# Designing a minibinder against a DUF1905 domain-containing protein

Our target is a DUF1905 domain-containing protein from Bacillota.

Target sequence: MRINMSKEFNAVLQKLEGKMEWIVFYIPFSIEEEYRTRSRFNVQAIIDGHPFSGTLLPSKNGHYMVYNKKIKSICKKEIGDSIHVVLKPDVQERVLDIPNYILEKIRSNPIANSRFNELPYYIKREEINKIEESKKEETKIRRLEKLIQRLTNNI

Starting binder sequence: QPPRFPPERYSEDWIREFIAEILRFIEIVDGPDAEDDLNYIAERVLRVLAGNERARREFERRLEEILKSPKRSEEQKEFVRALLRKLRRARRQ

The structures and binding effects that follow all come from a model, and experiments might tell a different story.

## Around the target's M20 and W22

We begin with Y40->E, in the binder's second helix, which is predicted to improve binding. The tyrosine lies against target M20 and W22 and hydrogen-bonds to the M20 backbone. Glutamate keeps W22 but reaches toward target N68 and K69, bonding to the K69 backbone, and an acid plausibly suits that lysine's neighborhood. This design becomes the parent, the one we build on and compare against.

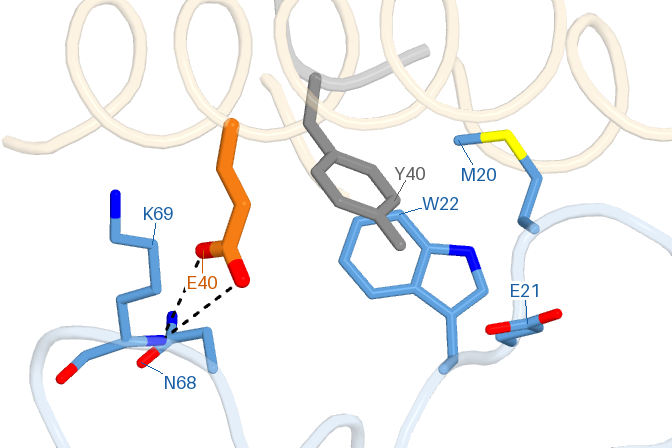
Y40->E beside target M20, E21, W22, N68 and K69, with the old side chain gray, the new one orange and the target's residues blue. Dashes in these pictures mark polar contacts in a single prediction; the discussion ignores those that don't recur across predictions.

Next we combine E17->D and F25->A in the first helix with E78->D in the fourth. Predicted binding is reduced. The shorter acid at 17 loses its salt bridge to target K19, and alanine gives up the ring's contacts with target L16, W22 and L57. Position 78 stays beside target I123. The lost hydrophobic contact seems a likely cost, though we cannot separate the replacements.

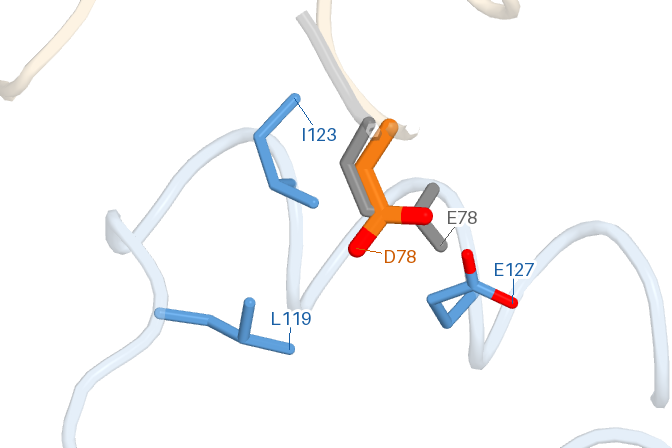
E78->D near target L119, I123 and E127.

E21->Q together with E74->D is predicted to impair binding severely. In the parent, binder E21 hydrogen-bonds to the backbone of target K19 and M20, while binder E74 only grazes target L119 and R150. The model cannot place this design reliably, so we have no new contacts to read. A charged carboxylate may hold that backbone better than an amide does, but that is an inference.

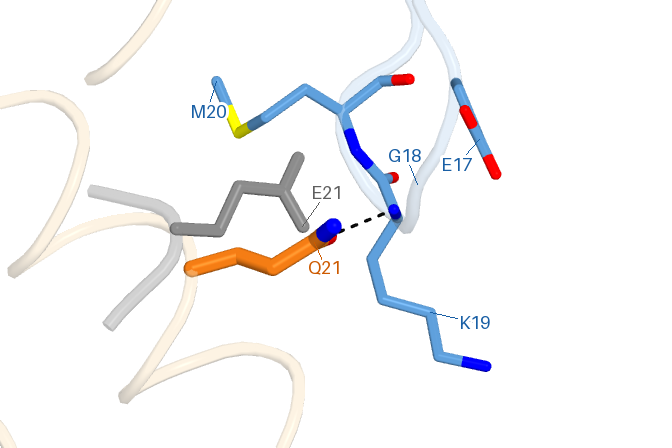
E21->Q near target E17, G18, K19 and M20.

With R44->F and E74->Y, predicted binding drops sharply. Binder R44, in the second helix, donates hydrogen bonds to the backbone of target M20 and E21. Phenylalanine still lies along that loop, but its ring cannot make those bonds. Tyrosine at 74 settles against target L119 and R150, apparently without making up the difference.

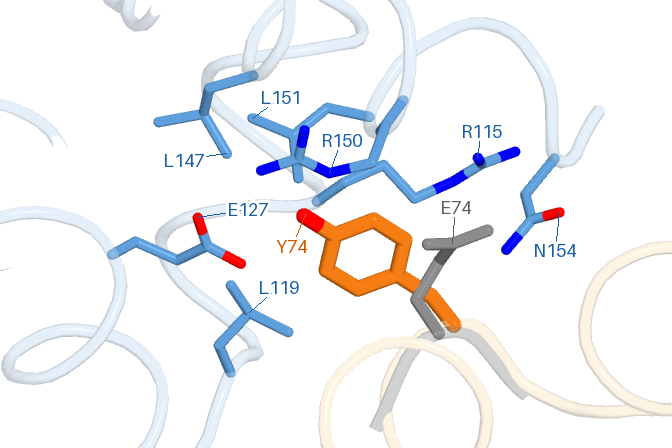
E74->Y among target residues including L119, E127, R150 and N154.

Now take F18->K, L38->N and E40->L, for which the model predicts a large loss of binding. The parent's F18 rests on target K19 and M20, its L38 has no lasting target contact, and its E40 bonds to target K69. No dependable arrangement emerges for the new complex. Putting lysine beside lysine could hurt, as could removing the polar group at 40.

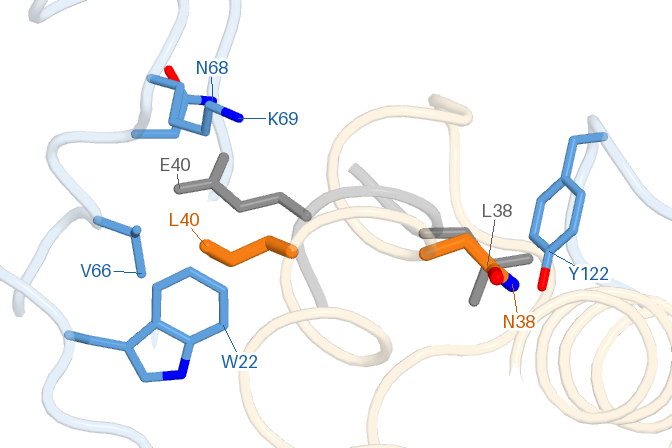
E40->L and L38->N, laid onto the parent's pose, near target W22, V66, N68, K69 and Y122.

## The turn between the binder's first two helices, and its surroundings

D37->V, on its own, is predicted to impair binding. The aspartate, early in the second helix, hydrogen-bonds to target N68. Valine trades that for contact with target W22, and binder D33 loses its salt bridge to target K70. Perhaps this short, branched side chain buries too little to repay the polar contacts.

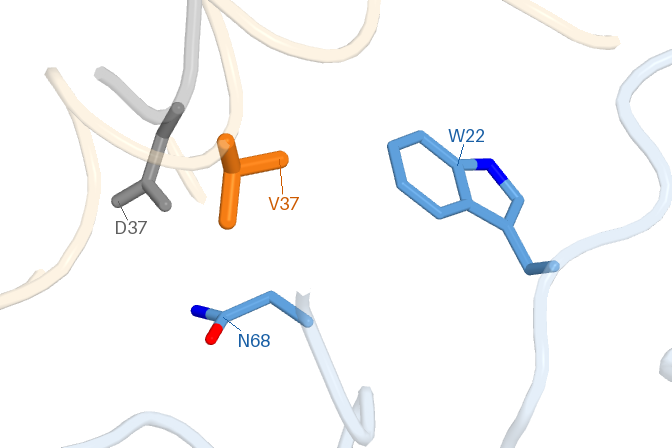
D37->V beside target W22 and N68.

Pairing I28->V with R85->Y greatly reduces predicted binding. Binder I28, in the first helix, sits against target W22 and L57, whereas valine meets P58 instead. In the fourth helix, an arginine that only brushes target E126 gives way to a tyrosine against target L119, P120 and I123. The whole binder shifts, and its E40 loses W22, so the new contacts may come at the expense of the original fit.

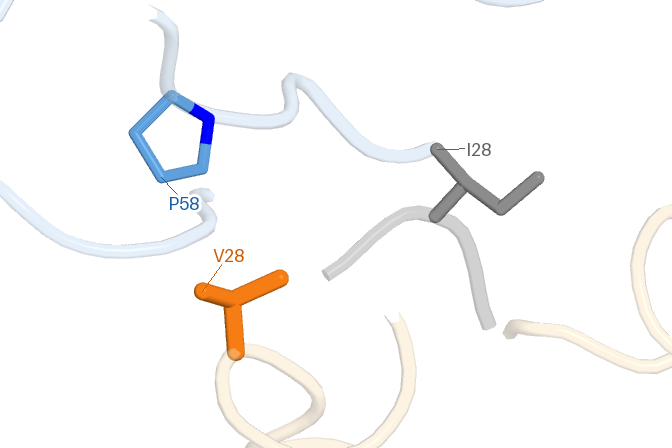
I28->V near target P58, with the old binder laid onto the new pose.

Our next design carries F18->L, P32->H and K77->N, and predicted binding is much reduced. Leucine keeps the phenylalanine's contacts with target K19 and M20, and position 77 is out of regular contact either way. Histidine loses the proline's contact with target R94. Proline may also help shape this turn, though the contacts alone hardly explain so large a loss.

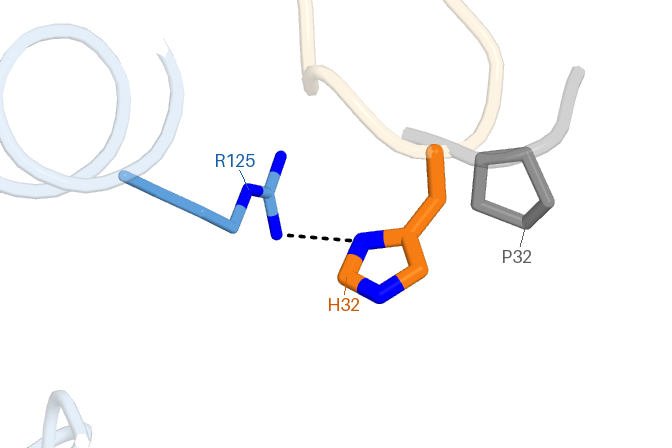
P32->H near target R125, with the old binder laid onto the new pose.

The combination of F18->L, D30->R and D37->M is predicted to improve binding. Leucine now touches target K19 alone. Arginine at 30 lies against target R40 and P120, putting like charges together where aspartate had a salt bridge, although binder E27 now pairs with R40. Methionine exchanges the hydrogen bond to target N68 for contact across W22, V66 and N68, plausibly filling space that valine could not reach. We cannot divide the credit here, and all three replacements pass into the new parent.

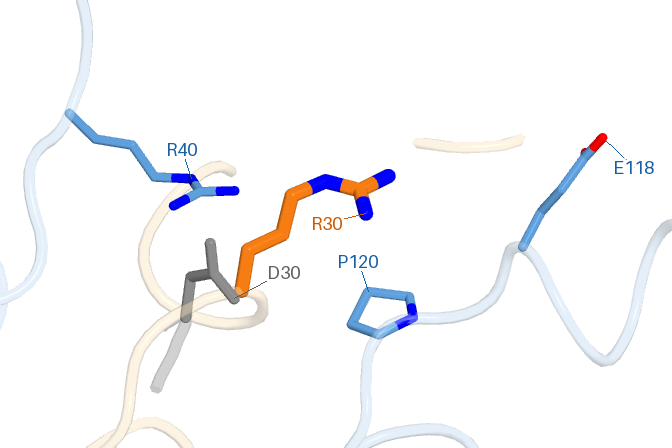
D30->R near target R40, E118 and P120, with the old binder laid onto the new pose.

## The second helix and the target's K19 to W22 loop

R44->Y with A82->K lowers predicted binding. Tyrosine hydrogen-bonds to the backbone of target K19, in place of arginine's bonds to M20 and E21, and it loses W22. Position 82 goes from skimming target I123 to having no consistent partner. A rigid ring may fit this loop less well than a flexible, basic chain.

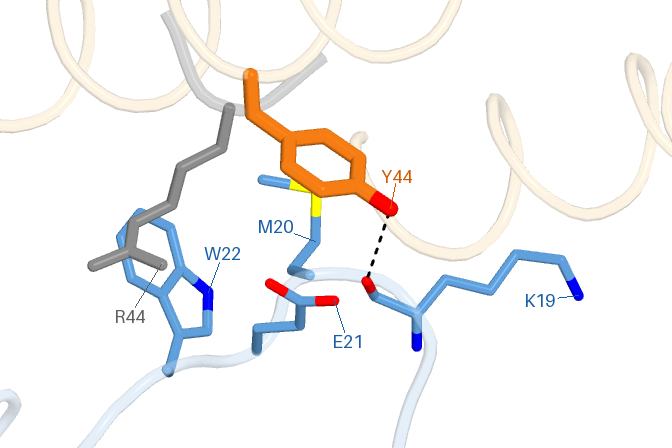
R44->Y beside target K19, M20, E21 and W22.

What about M37->A alone? Predicted binding is reduced. Alanine reaches none of the methionine's partners, target W22, V66 and N68, and the binder shifts, with its F25 losing V66 too. Because this replacement stands alone, it supports a role for methionine itself, probably in filling that space.

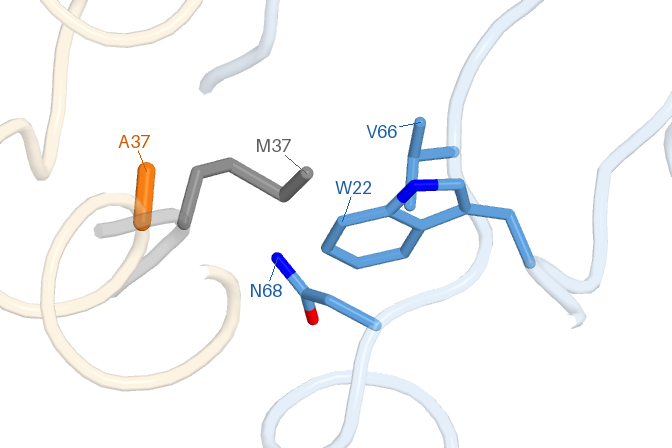
M37->A beside target W22, V66 and N68.

For E35->S plus R44->H, the prediction is a steep fall in binding. Binder E35 lies against target Y122 and forms a salt bridge with R125, and serine loses both. Histidine, like tyrosine, moves the hydrogen bond to the backbone of target K19 and leaves W22. Either loss could contribute.

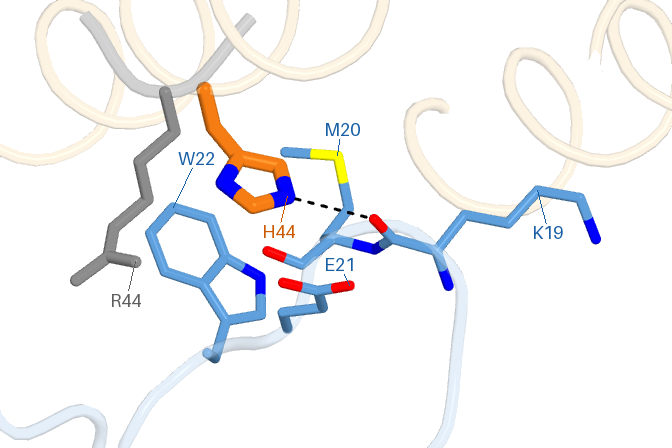
R44->H beside target K19, M20, E21 and W22.

Then we have I22->V and R44->K, which together improve predicted binding. Valine, in the first helix, keeps the contact with target M20. Lysine preserves arginine's bonds to the backbone of target M20 and E21, along with its contact with W22. Farther away, binder R85 gains a salt bridge to target E133. The nearly identical local contacts do not explain the gain, but we carry both replacements forward in the parent.

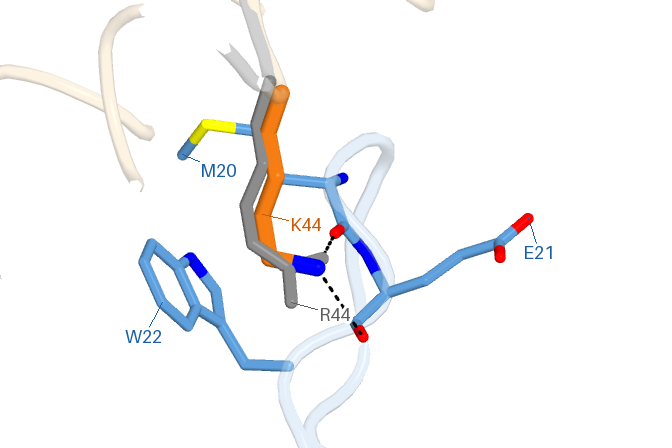
R44->K beside target M20, E21 and W22.

## Near the target's R40 and S53 to T55 strand

R24->I and D33->N are together predicted to impair binding. Position 24, previously clear of the target, now just reaches its Y64, so the isoleucine probably stays largely exposed. In the turn, aspartate touches target G54 and hydrogen-bonds to T55, whereas asparagine bonds to the S53 backbone. Binder R30 also loses its backbone bond to target N42, suggesting that the turn sits differently.

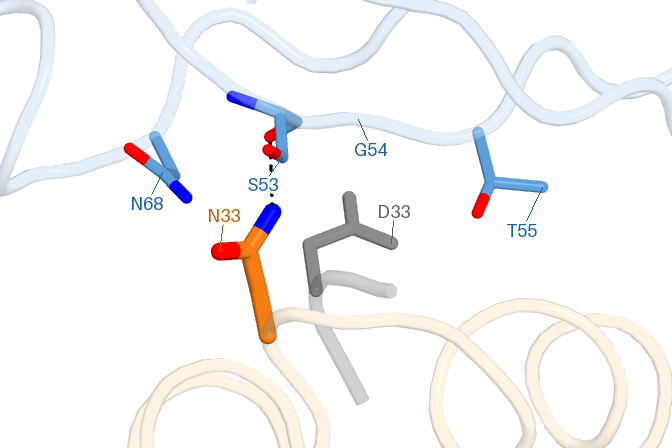
D33->N near target S53, G54, T55 and N68.

With E27->Q, predicted binding is essentially unchanged. The glutamate, in the first helix, forms a salt bridge with target R40. Glutamine stays against that residue and hydrogen-bonds to its backbone, so one polar contact seems to stand in for another. We keep the parent.

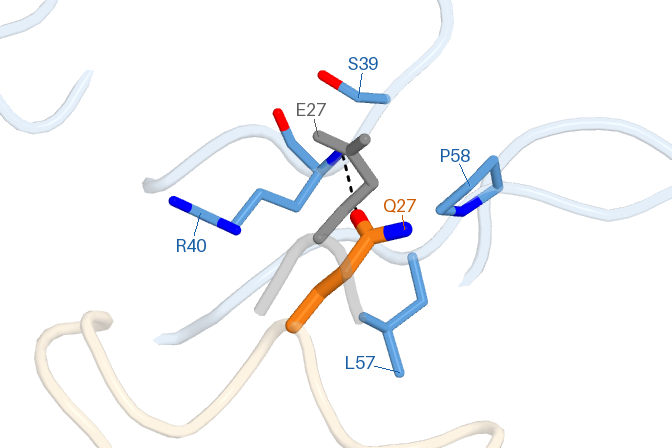
E27->Q near target S39, R40, L57 and P58.

## The complex as a whole

The best design overall carries F18->L, I22->V, D30->R, D37->M, Y40->E and R44->K. Its predicted binding is greatly improved over the start, and the model is confident about its interface.

Final binder sequence: QPPRFPPERYSEDWIRELIAEVLRFIEIVRGPDAEDMLNEIAEKVLRVLAGNERARREFERRLEEILKSPKRSEEQKEFVRALLRKLRRARRQ

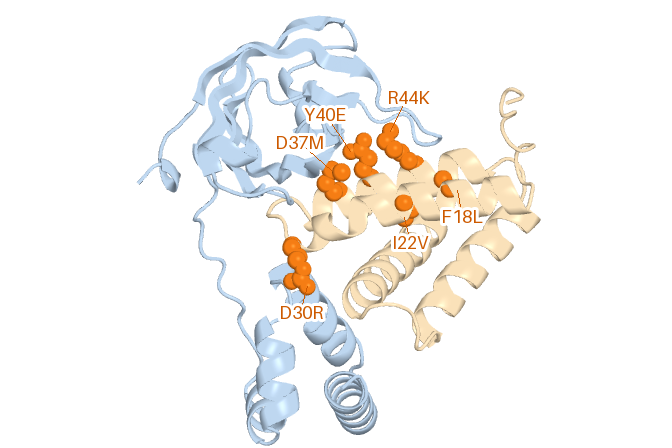
The final complex, with the target pale blue, the binder pale orange and the side chains that differ from the start as orange spheres.

So what does this target want? The predictions favor hydrophobic cover around its W22, supplied by binder F25, M37 and I41, with polar groups holding the neighboring loops. The clearest evidence comes from single replacements. At binder position 37, long, flexible methionine fares better than alanine, and valine does worse than aspartate. At 40, glutamate reaching target K69 is preferred to tyrosine. At 27, either an acid or an amide serves beside target R40.

The remaining preferences are less certain, because those replacements come in groups. The predictions favor glutamate at binder position 21 and a flexible, basic side chain at 44, both bonding to the backbone of the target's K19 to E21 stretch. They also favor keeping binder I28, P32 and D33 near the target's S53 to T55 strand, and binder E17 and E35 paired with target K19 and R125. What they suggest avoiding is a ring at 44, small side chains at 25 or 37, and added hydrophobic contact that costs the existing hydrogen bonds and salt bridges without filling much space.